Designing a minibinder against a nuclear transport factor 2 family protein

How can a small helical protein cover exposed hydrophobic strands while also accommodating the charged side chains and polar loops around them? That is the problem posed by this site on a nuclear transport factor 2 family protein from Thermoleophilia.

The target sequence, which may be one domain of the protein: MAGKSDVLRERYQQFSQGDLEGALSNWSDDFTWEGGDSEDMPGGGTHEGKDKAVQVLQQAVGAWDEFKLFADEFFEDGDTVVVLGHTEVKKGDQTAKLPVVHVWRFRGDEEVCRLQILTDTLQGARILGRA

The starting binder, 74 residues long: SEEEEEEEEEEPLKVFKELLKKYGAKTFADVLKAVIEFIDYLKKYLKENHGFFGGPLNEIKKTLEEELEKEEKQ

Predicted complex (target, then binder):
Amino acid sequence: MAGKSDVLRERYQQFSQGDLEGALSNWSDDFTWEGGDSEDMPGGGTHEGKDKAVQVLQQAVGAWDEFKLFADEFFEDGDTVVVLGHTEVKKGDQTAKLPVVHVWRFRGDEEVCRLQILTDTLQGARILGRA
Amino acid sequence: SEEEEEEEEEEPLKVFKELLKKYGAKTFADVLKAVIEFIDYLKKYLKENHGFFGGPLNEIKKTLEEELEKEEKQ
């Protein structure tokens, strides 16, 4: 019985298909994005409110010529779902596979109010010419 | 097989995979332990290679430690 995980699986599938409206449809108005590194990096820093979180998501994805996110395994307990995965990114001639951990916090059975993100921001920054 | 993976993998991805193997990555608690240790690795990796500040990683680690404490009290 992986109800919250199944909600997330559908959102990740919508994201992979380019359906951002669907992918973000269960984010709360007060949703908080925690990117795990400095605000100077794509996807970095802490951003409160759905509008800011959407902007930072667009920056993170838009920094790359290609960005693919793979949500490989889901671990659910209570209001928390931990997703293990990776991204495949491309900028010019350079490509990389970056580890990703997403920690989602649910409010009820459908709505998410928080995302905490871990990834290899140093490799990303180097490829993007920011380090 | 392993040569192909190692040639394309950066050190953090390899470390993450090793941590998942170390803890088994089968239960919520196992995954939390692996990710908590991975955060410690990332903080050192970022500091040693670029001087990045790891403040947001500390907050994520605290969240995961609190979740793990709940699991182990059960």

All structures and outcomes here are computed predictions, and none has been tested by experiment. Each mutant is made from, and compared with, the best design so far, called the incumbent.

1. What does T63E do in the binder's third helix? Predicted affinity is higher. Threonine hydrogen-bonds to target Q116; glutamate keeps that bond and adds salt bridges to target R105 and R114, which probably outweigh its closeness to the target's acidic E34. Elsewhere, binder Y45 gains a hydrogen bond to target D120, while binder L42 loses contact with target L118. This mutant becomes the incumbent.

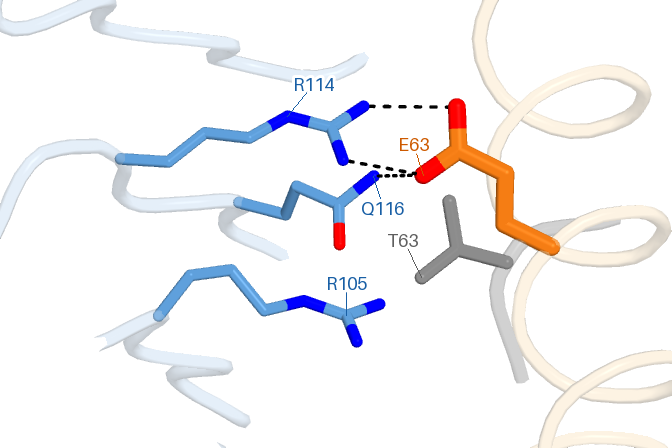
T63E, with the old side chain in gray, the new one in orange, and target R105, R114 and Q116 in blue. Dashes in these pictures mark polar contacts in a single prediction; the discussion ignores those that don't recur across predictions.

2. How does E63V fare at the same position? It gives much lower predicted affinity. Valine rests against target Q116 but can neither hydrogen-bond to it nor pair with the arginines. Those losses are the likely cause, and a new backbone hydrogen bond between binder N49 and target R126 does not make up the difference. E63 stays.

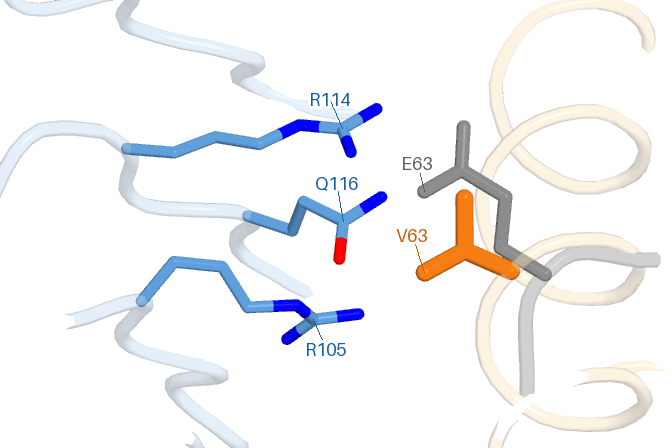
E63V beside target R105, R114 and Q116.

3. What follows from N49D in the second helix? Predicted affinity is about the same, so the incumbent stands. Asparagine touches target L122 and hydrogen-bonds to target R126, whereas aspartate does neither and lies near the like charge of target D40. The contacts do not explain why this costs so little.

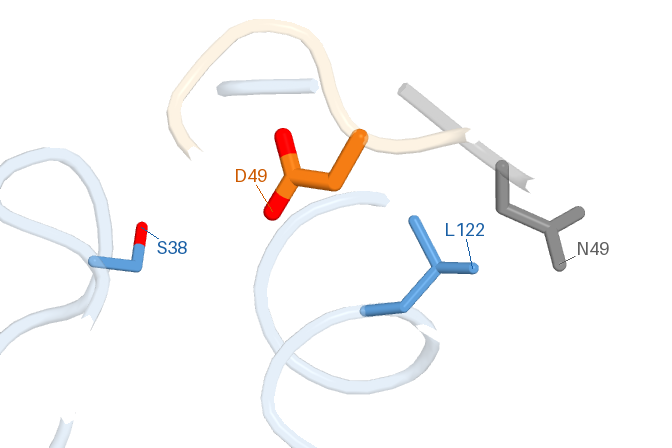
N49D near target S38 and L122, with the old binder overlaid on the new pose.

4. What happens when V31L adds a carbon in the second helix? Predicted affinity is far lower, and valine is retained. Both side chains meet target F75, V82 and L84, but in the mutant binder E63 loses its salt bridge to target R105, and binder F28 and L64 part from target E76 and V103, respectively. Leucine may be too bulky here, shifting the binder on the strands.

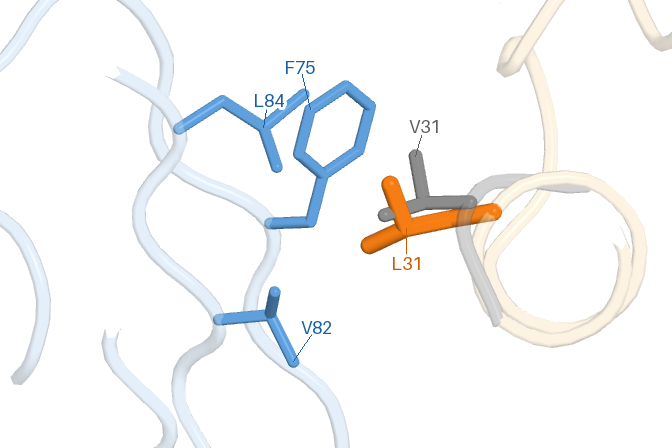
V31L against target F75, V82 and L84.

5. How does the first helix respond to L13Y? Predicted affinity hardly moves. Leucine contacts target P99, and tyrosine also reaches target H86 and K97, while binder F53 loses touch with target D37 and S38. The gains and losses may cancel, and the edit is not kept.

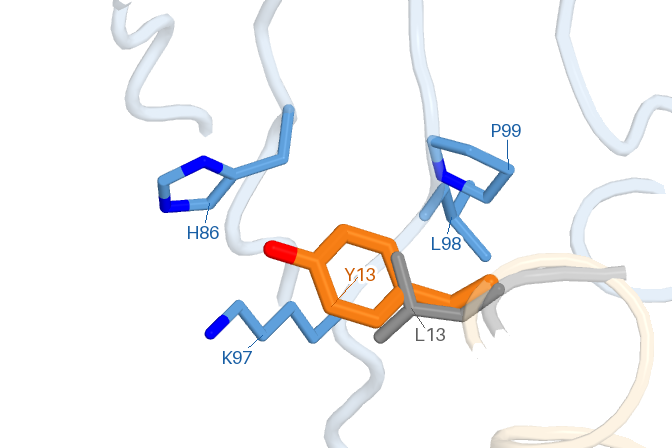
L13Y with target H86, K97, L98 and P99.

6. What comes of P56Y in the third helix? The mutant has higher predicted affinity. Proline touches only target G36. Tyrosine lies against target E34, G36, D37 and I117, hydrogen-bonds to the backbone of E34 and I117, and makes a backbone hydrogen bond with D37. Further backbone bonds join binder G54 to target D37 and binder N49 to target R126, although binder F53 loses its packing. A ring tipped with a hydroxyl appears to suit this exposed backbone, and replacing proline also frees an amide NH. The incumbent is now T63E+P56Y.

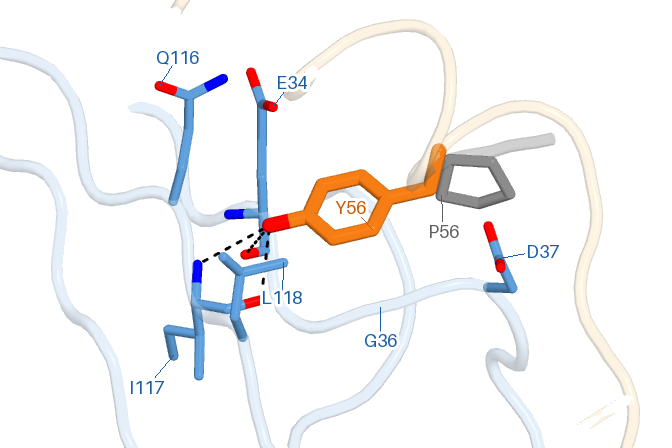
P56Y among target E34, G36, D37, Q116, I117 and L118.

7. Does E9P, in the binder's opening loop, make a difference? Predicted affinity is essentially unchanged. Neither residue holds a lasting contact with the target, which probably explains the indifference. E9 remains.

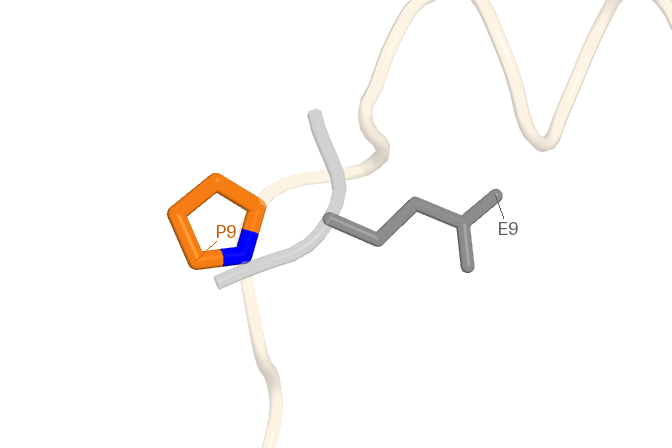
E9P, with the old binder overlaid on the new pose and no target residue near enough to draw.

8. What is the effect of F38A in the second helix? Predicted affinity is much lower, and the edit is dropped. Phenylalanine rests on target P99, a nonpolar contact that alanine is probably too short to make. The mutant cannot be placed reliably on the target, so its own contacts are unknown.

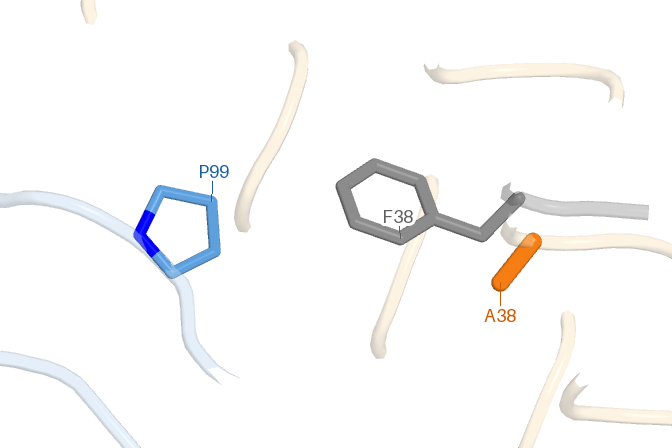
F38A beside target P99.

9. What if V35T swaps a methyl for a hydroxyl in that helix? The result is far lower predicted affinity. Valine sits against target V101, whereas threonine only grazes target V101 and L118, and the bond between binder G54 and target D37 disappears. Since the two side chains are similar in shape, polarity on a hydrophobic patch is the likely problem. V35 stays.

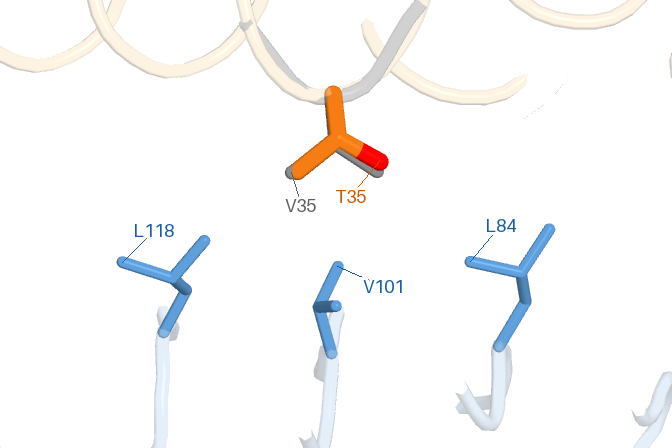
V35T with target L84, V101 and L118.

10. How does L42I, farther along the second helix, compare? Predicted affinity is much lower, so leucine is kept. Both isomers only brush target T119, and the contacts offer no explanation. Branching closer to the backbone may disturb the binder's own helix or core.

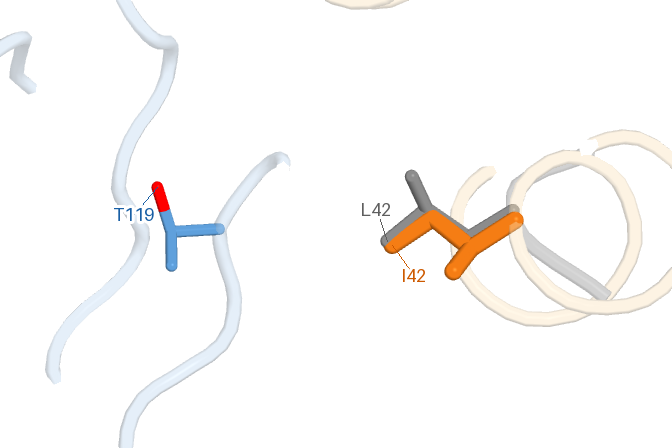
L42I near target T119.

11. And what about L42W? Here too predicted affinity is far lower, and the edit is discarded. Leucine scarcely meets target T119, and the tryptophan mutant has no dependable modelled position. Together with the isoleucine result, this suggests a space that needs leucine's particular shape.

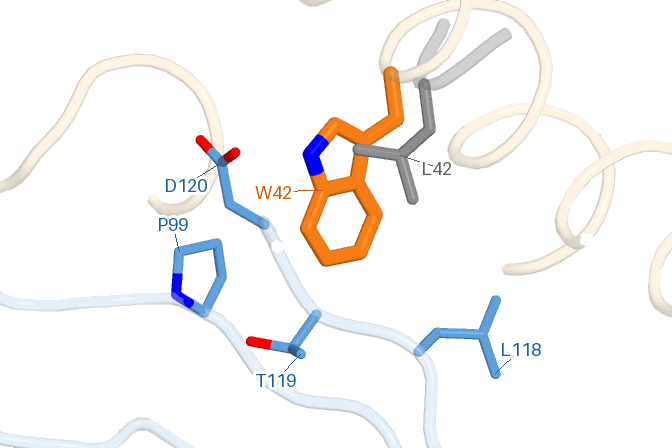
L42W with target P99, L118, T119 and D120.

12. What does E10M do in the opening loop? It lowers predicted affinity. Glutamate lies against target A96 and Q123 and hydrogen-bonds to the backbone of target K97, while methionine forms no persistent contact. The carboxylate seems to tether this loop, and E10 is retained.

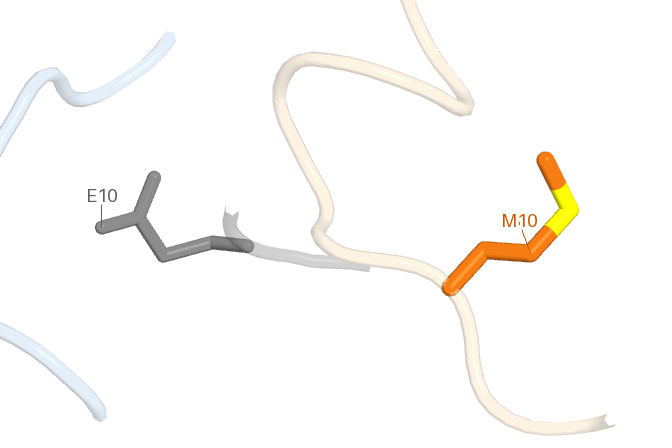
E10M, with the old binder overlaid on the new pose and no target residue within drawing range.

13. Does L13I matter in the first helix? Predicted affinity stays level. Both residues contact target K97 and P99, so, as with tyrosine, the position appears tolerant of different large side chains. The incumbent keeps leucine.

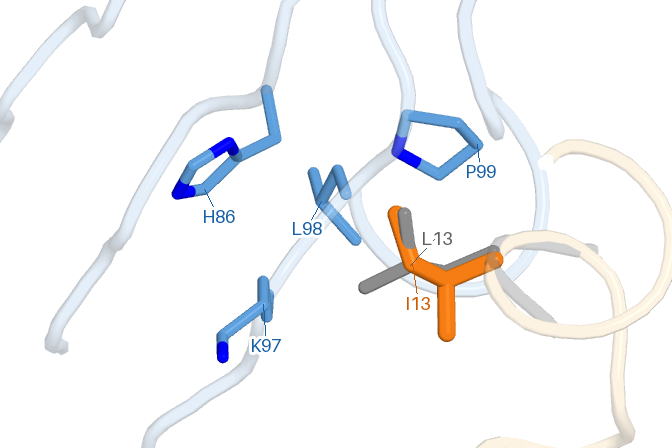
L13I with target H86, K97, L98 and P99.

14. How does V31L fare now that binder Y56 is present? Once again predicted affinity is much lower. Valine fits against target F75, V82 and L84, while the leucine mutant's placement is too uncertain to read. The repeat supports a tight size limit, and V31 stays.

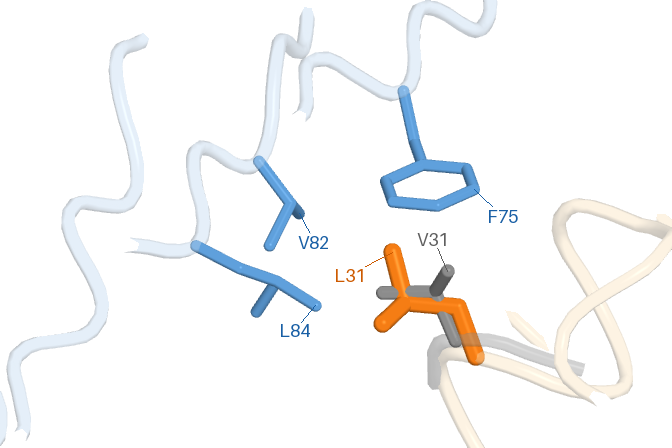
V31L beside target F75, V82 and L84.

15. What happens when E63K reverses a charge in the third helix? Predicted affinity ends up far lower, and glutamate remains. No trustworthy arrangement emerges for the mutant, but lysine presumably trades the salt bridges with target R105 and R114 for repulsion. Threonine, valine and lysine all trail glutamate, pointing to a preference for negative charge.

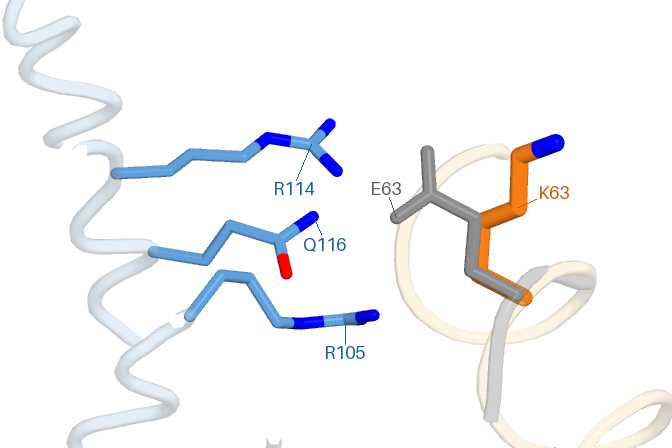
E63K near target R105, R114 and Q116, with the mutant overlaid on the earlier design's pose.

16. What does N49Y bring to the second helix? There is no appreciable change in predicted affinity. Tyrosine keeps the contact with target L122 and adds target A125 and A131, but the backbone bond with target R126 goes, as does binder F52's contact with target D37. The exchange looks roughly even and is not carried forward.

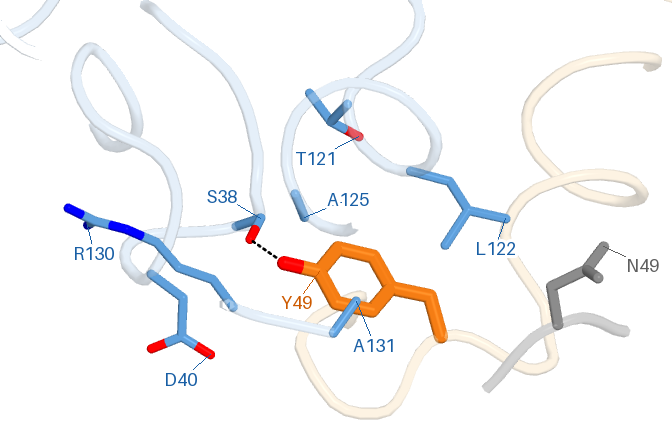
N49Y with target residues including L122, A125 and A131, and the old binder overlaid on the new pose.

17. How does N49D behave in the present incumbent? This time predicted affinity is lower, so N49 stays. Aspartate still touches target L122 and replaces the backbone bond to target R126 with a salt bridge. At target D37, however, binder F52 loses contact and binder G54 loses its hydrogen bond, while binder F53 gains contact. Disturbing the G54 bond, which arrives with Y56, may explain why an edit that is neutral in mutant 3 carries a cost here.

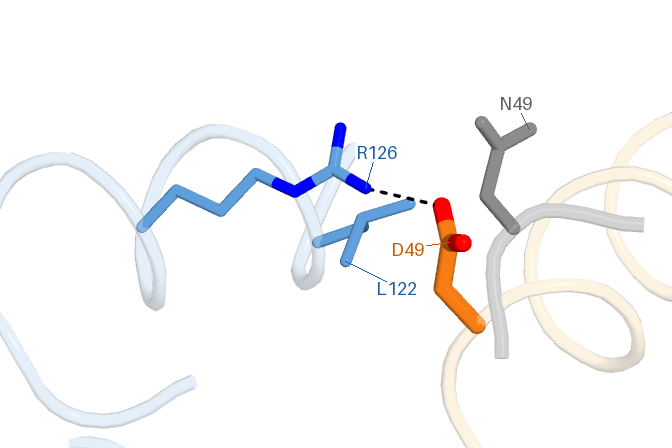
N49D beside target L122 and R126.

18. What results from K26M, in the loop before the second helix? Predicted affinity is much as before. Methionine settles against target F75, which lysine only skims, but the added contact apparently contributes little. The edit is not adopted.

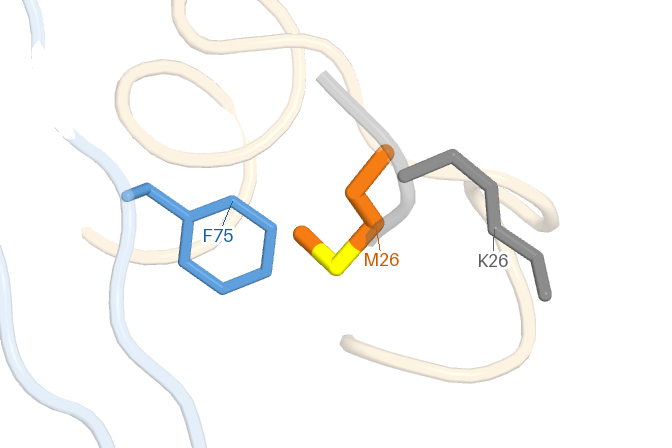
K26M next to target F75.

19. What does F53H do in the loop before the third helix? Lower predicted affinity follows, and phenylalanine is kept. Either ring makes only glancing contact with target D37. Yet with histidine, binder N49 and G54 lose their backbone bonds to target R126 and D37, respectively, and binder F52 leaves target D37. Phenylalanine may therefore help by shaping the loop for its neighbours.

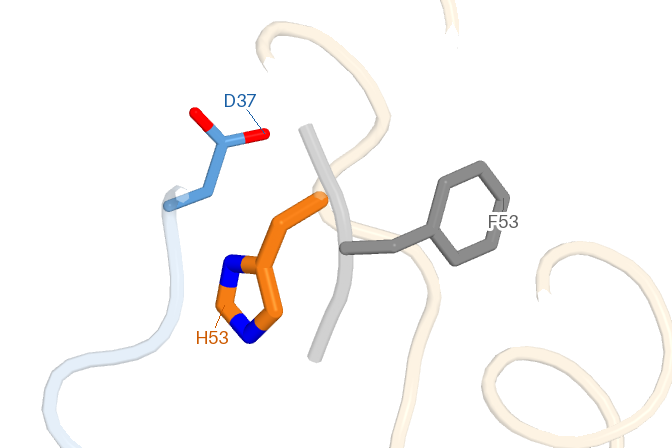
F53H next to target D37.

The best design overall is T63E+P56Y, with far higher predicted affinity than the starting binder and a confidently modelled interface.

Its sequence: SEEEEEEEEEEPLKVFKELLKKYGAKTFADVLKAVIEFIDYLKKYLKENHGFFGGYLNEIKKELEEELEKEEKQ

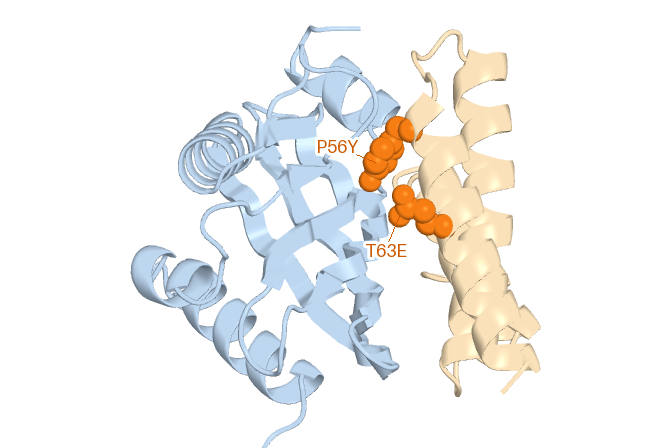
The final complex, with the target in pale blue, the binder in pale orange, and the side chains changed by T63E+P56Y as orange spheres.

What, then, does this target want from a binder? The predictions favor a closely fitted hydrophobic centre. Binder V31 meets target F75, V82 and L84, binder V35 meets target V101, and binder F38 meets target P99, suggesting small nonpolar side chains at 31 and 35 and a large one at 38. Binder F16, L20, F28, I39 and I60 extend this surface, though no mutant tests them.

Around that centre, the predictions favor specific polar partners: glutamate at binder position 63 for target R105, R114 and Q116, tyrosine at 56 for the backbone of target E34 and I117, and glutamate at 10 for the backbone of target K97. They also favor keeping binder L42 and F53 despite their scant direct contact. Binder positions 9, 13 and 26 tolerate the edits tried, and 49 accepts tyrosine.

The predictions weigh against extra bulk at binder position 31, polarity at 35, truncation at 38, a nonpolar or positive residue at 63, and aspartate at 49 once Y56 is present. Added contacts alone, as at 13, 26 and 49, do not ensure higher predicted affinity.